Q: The target is a bacterial RelE/ParE family toxin from a type II toxin-antitoxin system: MTYRLEFTARSKAQLGKLPKNAQVRLAERIAALADDPRPPGSRKIKGHSDCYRIRWGDYRIVYTIVDKDLVVLVVCAGHRREVYERLASMEPTIRQLRREELD

The starting binder is an antibody Fv: VH: EVQLVESGGGLVQPGGSLRLSCAASGFSLWIYLIHWVRQAPGKGLEWVASIIRFPGGISYADSVKGRFTISADTSKNTAYLQMNSLRAEDTAVYYCARTTLKKTPSGKRRNVIDYWGQGTLVTVSS VL: DIQMTQSPSSLSASVGDRVTITCRASQSISDNLAWYQQKPGKAPKLLIYSADTLESGVPSRFSGSRSGTDFTLTISSLQPEDFATYYCQQGYDEDIRTFGQGTKVEIK

A model of the two together, with the target as the first chain:
Amino acid sequence: MTYRLEFTARSKAQLGKLPKNAQVRLAERIAALADDPRPPGSRKIKGHSDCYRIRWGDYRIVYTIVDKDLVVLVVCAGHRREVYERLASMEPTIRQLRREELD
Amino acid sequence: EVQLVESGGGLVQPGGSLRLSCAASGFSLWIYLIHWVRQAPGKGLEWVASIIRFPGGISYADSVKGRFTISADTSKNTAYLQMNSLRAEDTAVYYCARTTLKKTPSGKRRNVIDYWGQGTLVTVSS
Amino acid sequence: DIQMTQSPSSLSASVGDRVTITCRASQSISDNLAWYQQKPGKAPKLLIYSADTLESGVPSRFSGSRSGTDFTLTISSLQPEDFATYYCQQGYDEDIRTFGQGTKVEIK
Repeated sequence: MTYRLEFTARSKAQLGKLPKNAQVRLAERIAALADDPRPPGSRKIKGHSDCYRIRWGDYRIVYTIVDKDLVVLVVCAGHRREVYERLASMEPTIRQLRREELD
Repeated sequence: EVQLVESGGGLVQPGGSLRLSCAASGFSLWIYLIHWVRQAPGKGLEWVASIIRFPGGISYADSVKGRFTISADTSKNTAYLQMNSLRAEDTAVYYCARTTLKKTPSGKRRNVIDYWGQGTLVTVSS
Repeated sequence: DIQMTQSPSSLSASVGDRVTITCRASQSISDNLAWYQQKPGKAPKLLIYSADTLESGVPSRFSGSRSGTDFTLTISSLQPEDFATYYCQQGYDEDIRTFGQGTKVEIK
């Protein structure tokens, strides 16, 4: 099964601010999610509706999986310290974005 | 389903300009390497230009540097090729193509052009 | 720049024949080599990537191999639908893509 990769405007902006070497490495890992949205080294995030993260170095990508529609939605990215703080405040937004993909 | 649809080809005089479009559907263009590849009548395939928006990068063949500009509008999921100072030797079918990272049975990852559009014809003639 | 030298430029063959097309890279490209088939008026179609990995839906009569910088596409028993032009393409250089000049396979 191949998942469609989608990105919020916020996640695109956040990814674009990362150091270039991190962008290159993370782009490879994000692209691989299309074939396996729960790869080795991914981790489900407690307390968030079907959210996962992948990483390289100190950087993280947070995404949600909509298995029914075969969609991976990247919701935020950043340094490990910043990204989890952002995610804690984003749960209502993530729920809304998931509903929009389902509709 | 992945689809690439080129448009904007036509007849133009030498020294003229055209803008080609490549509308992508079934995937977000932003993370994929997109190419323009051309084929003159009766000739082989010639790579022209490439763009990837994330992590960012643009490349051109020497034969078109300074004359052609590749770009992408991620909000429209569309890549473009602006062709200026056209010459007779630019006459070709122009294909849009996507590269993806494919995994081999041994676990290696390789960048491969996996989808092509139908092509759009550009004719540069007096 | 990496040059891809493809041979022969054309060949004539009969249905059932074993056909071999070669491509030589001007420097080491590891196994970063793909083969494409193109029929008149159509876009190229991926056959083989990573030198020897068959793309999904491609018949098993097609195969690829590598010896150093020499790459081979083989059609074990040529079928009527295999009359086409074949291109190799190197994927090693991230900035520049290079195709071989093509091999036209014609009916004898």

Where do they meet?

A: Heavy-chain loops CDR-H1 and CDR-H2 cover a largely helical target surface that includes Lys12, Leu15, Lys20, Gln23, Val24, Ala27 and Ile30, plus Phe7 on a strand. Binder residues carry H: or L: for heavy or light chain, target residues have no prefix, and numbering runs sequentially along each chain. All structures and binding changes here are computed predictions, not measurements.

Q: The first round is H:Ile31→Glu, replacing a CDR-H1 side chain that rests against Phe7 and Ile30. Does it bind better or worse than the starting design?

A: Far worse, by prediction, so the start remains the parent, meaning the best design so far. No reliable bound structure emerges, but burying a charge against two hydrophobic residues is probably costly.

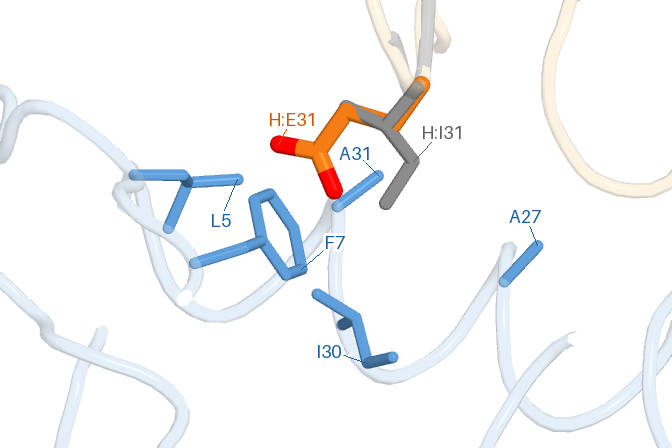
H:Ile31→Glu overlaid on the parent's pose near Phe7 and Ile30, with the old side chain gray, the new one orange and target residues blue. The close-ups each come from a single predicted structure, whose polar contacts are dashed; a bond that most other predictions lack is treated as absent in the text.

Q: H:Phe54 in CDR-H2 touches Leu15, Gln23 and Ala27. What happens with H:Ile31→Arg/H:Phe54→Arg?

A: Predicted binding falls sharply, leaving no trustworthy pose. Both replacements bring charge to largely nonpolar contacts, though their effects cannot be separated.

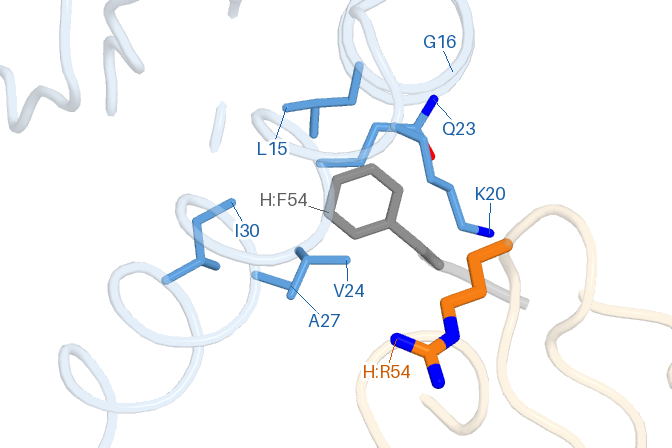
H:Phe54→Arg overlaid on the parent's pose near Leu15, Gln23 and Ala27.

Q: H:Phe54→Leu keeps that position hydrophobic. Is it a stronger binder than the parent, or a weaker one?

A: A much weaker one is predicted, and its placement is uncertain. Hydrophobicity alone seems insufficient, perhaps because leucine lacks the ring's broad, flat face.

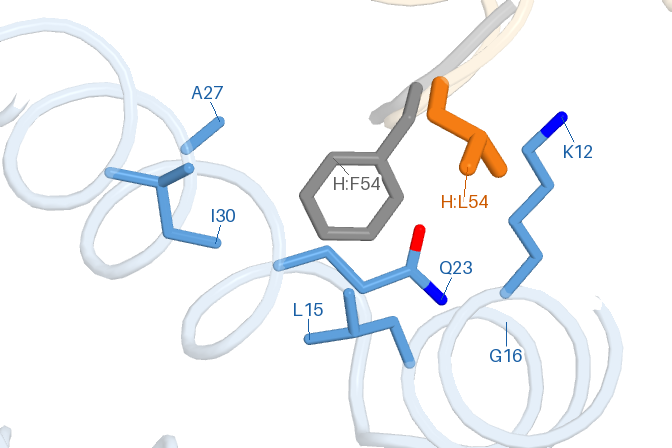
H:Phe54→Leu superimposed on the parent beside Leu15, Gln23 and Ala27.

Q: H:Ser28 lies against Phe7. Would H:Ser28→Leu/H:Phe54→Ile bind more weakly or more strongly?

A: Much more weakly, the prediction says, with no dependable contacts to inspect. Losing the ring is a plausible cause, given the previous round, but H:Leu28 may contribute.

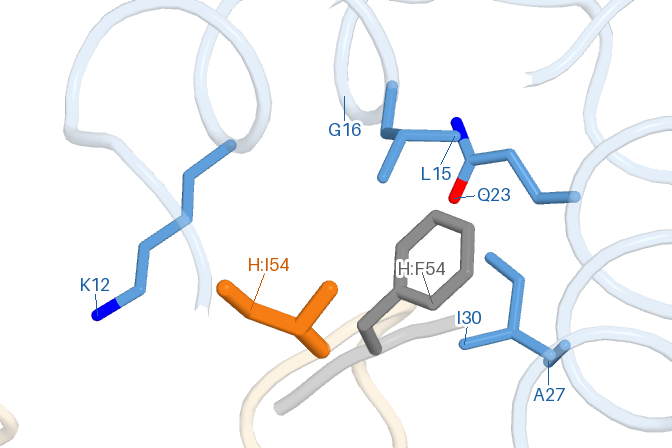
H:Phe54→Ile overlaid on the parent's pose near Leu15, Gln23 and Ala27.

Q: H:Gly56 only grazes Lys20. Does H:Phe54→Met/H:Gly56→Tyr weaken binding?

A: Yes, predicted binding weakens, so the parent stays. H:Met54 keeps the ring's three partners, perhaps through its flexibility, while H:Tyr56 hardly reaches Lys20. Elsewhere, H:Ile31 gains Ala31 and framework residue H:Thr74 gains a backbone hydrogen bond to Lys12, but H:Trp30 loses Leu15 and H:Pro55 loses its backbone hydrogen bond to Lys20. The binder seems to settle into a poorer fit.

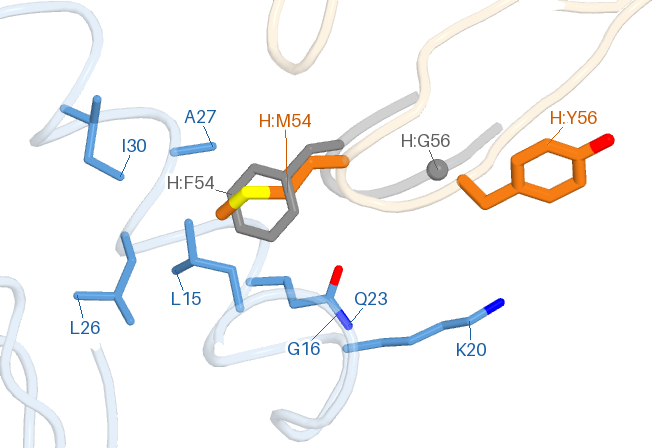
H:Phe54→Met/H:Gly56→Tyr with Leu15, Lys20, Gln23 and Ala27.

Q: H:Trp30 in CDR-H1 sits against Phe7, Lys12 and Leu15. Would you expect H:Trp30→Phe to destabilise the complex?

A: No, the complex is predicted to be more stable, and this variant becomes the parent. H:Phe30 touches the same three residues, so its partners don't explain the gain. The smaller ring may fit among them more comfortably.

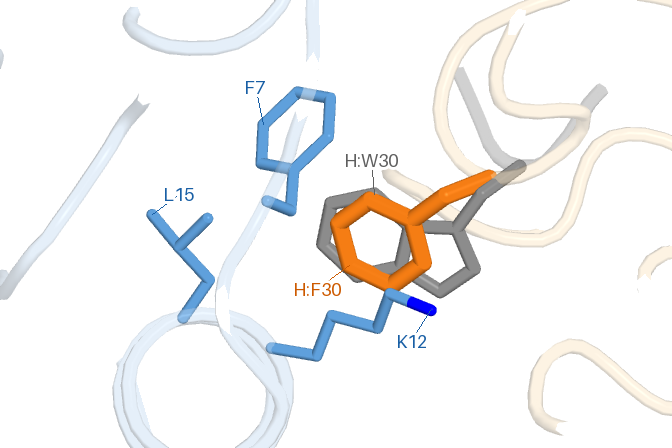
H:Trp30→Phe with Phe7, Lys12 and Leu15.

Q: H:Ser28→Asp/H:Leu101→Val changes the serine beside Phe7 and a CDR-H3 leucine that brushes Asp35. Is binding better or worse?

A: Neither; it is predicted to be about the same, and the pair is not kept. H:Asp28 still touches Phe7 and forms a salt bridge with Lys12, but repulsion from nearby Glu6 may cancel the benefit. H:Val101 makes no consistent target contact.

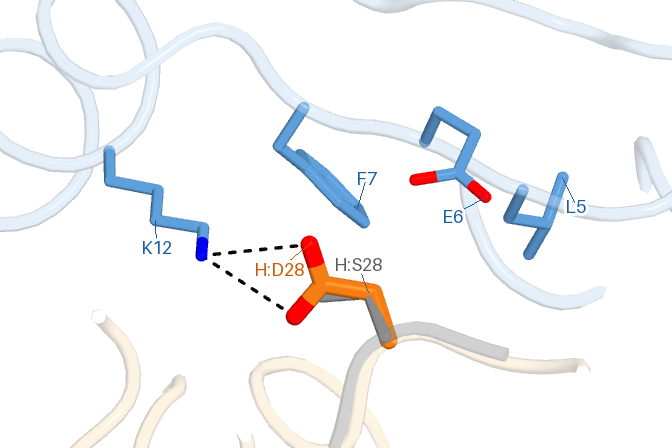
H:Ser28→Asp with Glu6, Phe7 and Lys12.

Q: H:Leu101→Ala/L:Asp93→Asn changes that same leucine and a CDR-L3 aspartate with no stable target contact. What happens to binding?

A: Predicted binding increases, and both replacements join the parent. Neither new residue steadily touches the target, although H:Ile31 now reaches Ala31. The effect may be indirect, through loop shape or overall charge, and neither replacement can be credited alone.

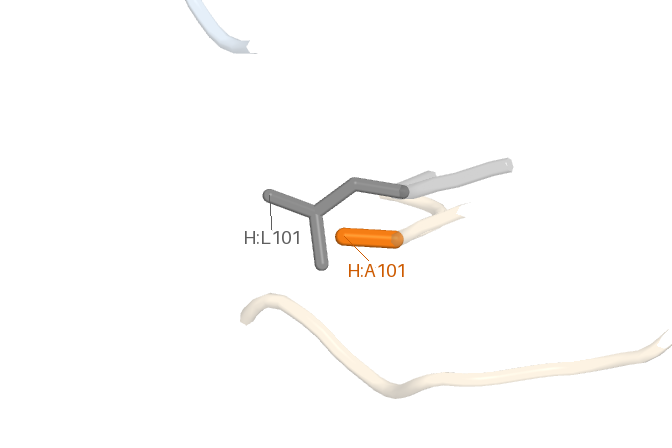
H:Leu101→Ala, with no target residue close enough to draw.

Q: In this parent, H:Gly56 makes a backbone hydrogen bond to Lys20. Is H:Gly56→Asp a stronger binder or a weaker one?

A: Neither; computed binding is roughly equivalent, and glycine stays. H:Asp56 only skims Lys20 and Gln23, and the backbone bonds from both this position and H:Pro55 disappear. Loose attraction to the lysine might compensate.

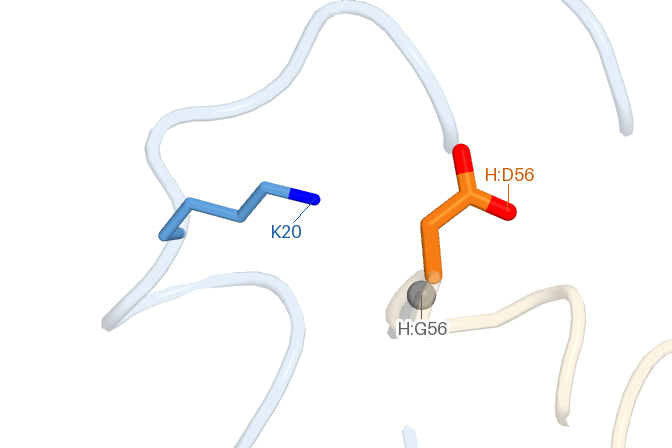
H:Gly56→Asp beside Lys20.

Q: H:Phe30→Trp restores the original residue against Phe7, Lys12 and Leu15. Would binding be weaker or stronger?

A: Weaker, according to the prediction, so phenylalanine stays. Tryptophan keeps those partners, but H:Ile31 loses Ala31, and H:Thr74 loses the packing and backbone hydrogen bond it has with Lys12 in the parent. The larger ring may hold other binder residues away from the target.

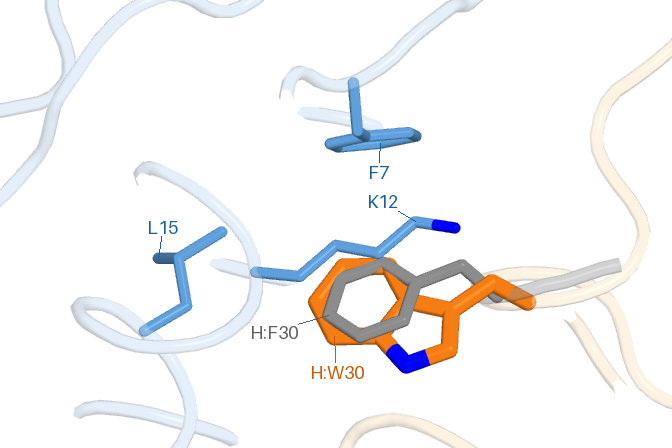
H:Phe30→Trp with Phe7, Lys12 and Leu15.

Q: Does H:Phe54→Val, at the contact with Leu15, Gln23 and Ala27, weaken binding?

A: Yes, the predicted loss is large, and no convincing pose remains. Short, branched valine probably cannot span the surface that the ring covers.

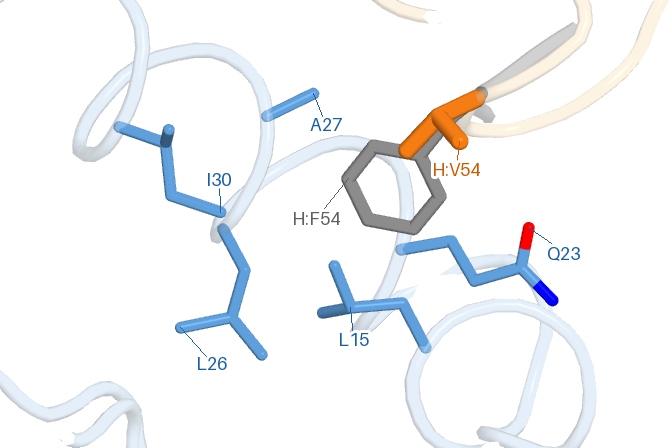
H:Phe54→Val superimposed on the parent near Leu15, Gln23 and Ala27.

Q: H:Ser28 touches Phe7, while H:Arg109 in CDR-H3 leans on Ala32 and forms a salt bridge with Asp35. Would H:Ser28→Asn/H:Arg109→Tyr destabilise the complex?

A: Yes, the modelled complex is less stable, and the parent stands. H:Asn28 keeps Phe7 and adds a hydrogen bond to Glu6, but H:Tyr109 has no lasting target contact. The lost arginine contacts are the likelier cause.

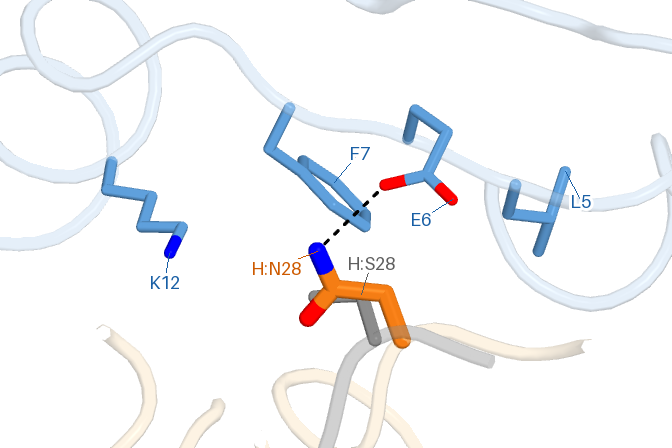
H:Ser28→Asn in the double variant, with Glu6, Phe7 and Lys12.

Q: Does H:Ser28→Asn alone, beside Phe7, bind better or worse?

A: Predicted binding is about the same, so serine stays. The hydrogen bond to Glu6 forms again without evident benefit, perhaps because it merely replaces bonds to water. This points to H:Arg109→Tyr as the source of the previous round's loss.

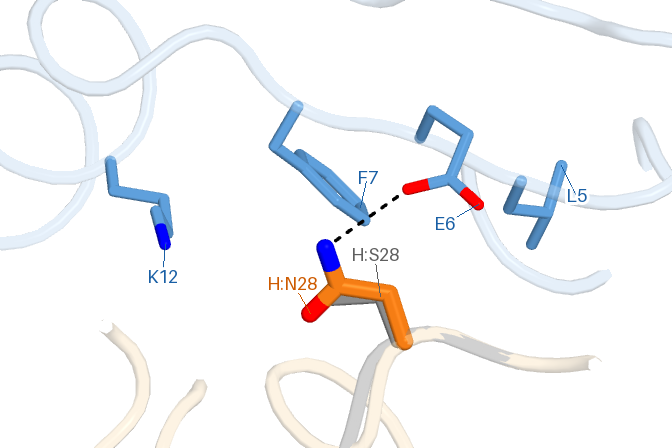
H:Ser28→Asn alone, with Glu6, Phe7 and Lys12.

Q: H:Phe30→Gly removes the side chain lying against Phe7, Lys12 and Leu15. What happens?

A: Computed binding drops steeply, and the binder cannot be placed reliably. Glycine probably leaves that patch uncovered and may also loosen the loop.

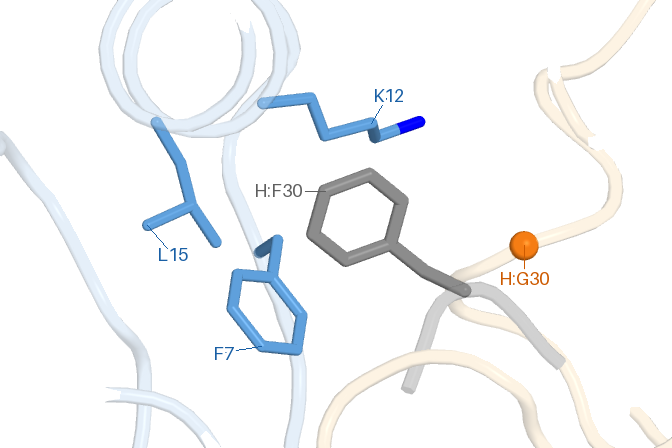
H:Phe30→Gly with Phe7, Lys12 and Leu15.

Q: With H:Gly56→Tyr alone, at the backbone contact with Lys20, is the binder stronger or weaker?

A: Neither, by prediction, and the parent is unchanged. H:Tyr56 retains the backbone hydrogen bond, though H:Pro55 loses its own. This tolerance suggests that methionine caused the loss with H:Phe54→Met/H:Gly56→Tyr, although that round had a different parent.

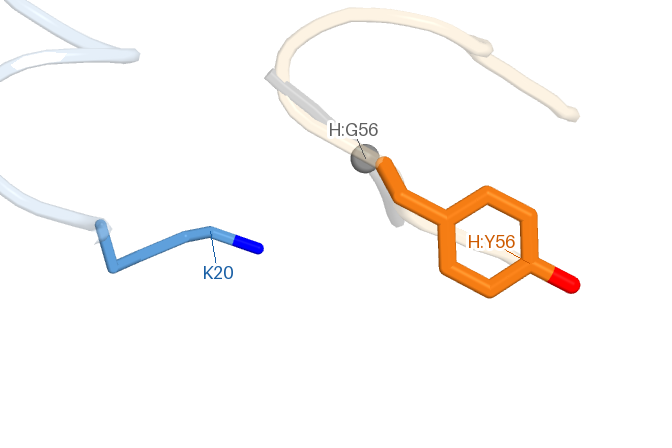
H:Gly56→Tyr beside Lys20.

Q: Would H:Phe30→Pro, facing Phe7, Lys12 and Leu15, bind more weakly or more strongly?

A: Far weaker binding is expected, with no credible pose. Proline probably cannot supply the aromatic packing, and its constrained backbone may distort CDR-H1.

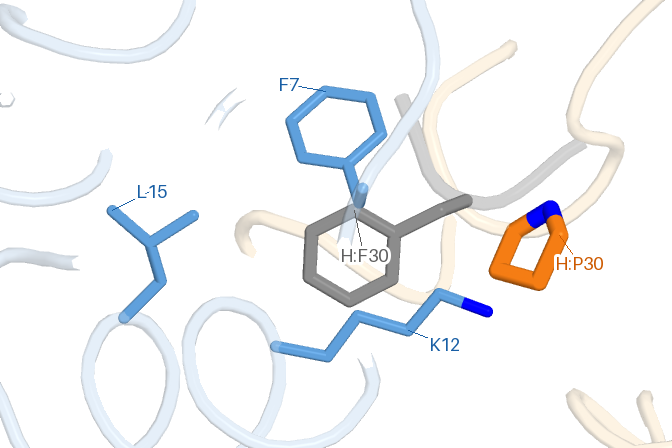
H:Phe30→Pro overlaid on the parent's pose near Phe7, Lys12 and Leu15.

Q: Which design is best overall?

A: The one carrying H:Trp30→Phe/H:Leu101→Ala/L:Asp93→Asn. It has a confidently modelled interface and is predicted to bind far better than the start: VH: EVQLVESGGGLVQPGGSLRLSCAASGFSLFIYLIHWVRQAPGKGLEWVASIIRFPGGISYADSVKGRFTISADTSKNTAYLQMNSLRAEDTAVYYCARTTAKKTPSGKRRNVIDYWGQGTLVTVSS VL: DIQMTQSPSSLSASVGDRVTITCRASQSISDNLAWYQQKPGKAPKLLIYSADTLESGVPSRFSGSRSGTDFTLTISSLQPEDFATYYCQQGYNEDIRTFGQGTKVEIK

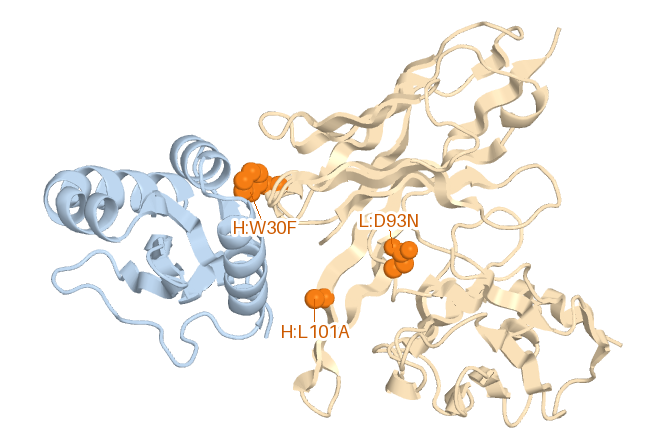
The whole final complex, with the target pale blue, the binder pale orange and side chains that differ from the start as orange spheres.

Q: What does this target want from a binder?

A: The predictions favor a closely fitted hydrophobic core: H:Phe30 against Phe7, Lys12 and Leu15; H:Ile31 against Phe7, Ile30 and Ala31; and H:Phe54 against Leu15, Gln23 and Ala27. Around it, they favor keeping the positive H:Arg109 paired with Asp35. Backbone hydrogen bonds link H:Pro55 and H:Gly56 to Lys20, and H:Thr74 to Lys12, though those to Lys20 appear dispensable. H:Ala101 and L:Asn93 help as a pair, for unclear reasons, while H:Ser28 and H:Gly56 tolerate some replacements without gain.

The predictions argue against charge in the core, and against trading H:Phe54 for nonaromatic side chains, even hydrophobic ones. At H:Phe30, size seems to matter in both directions: tryptophan fares worse, and glycine and proline far worse.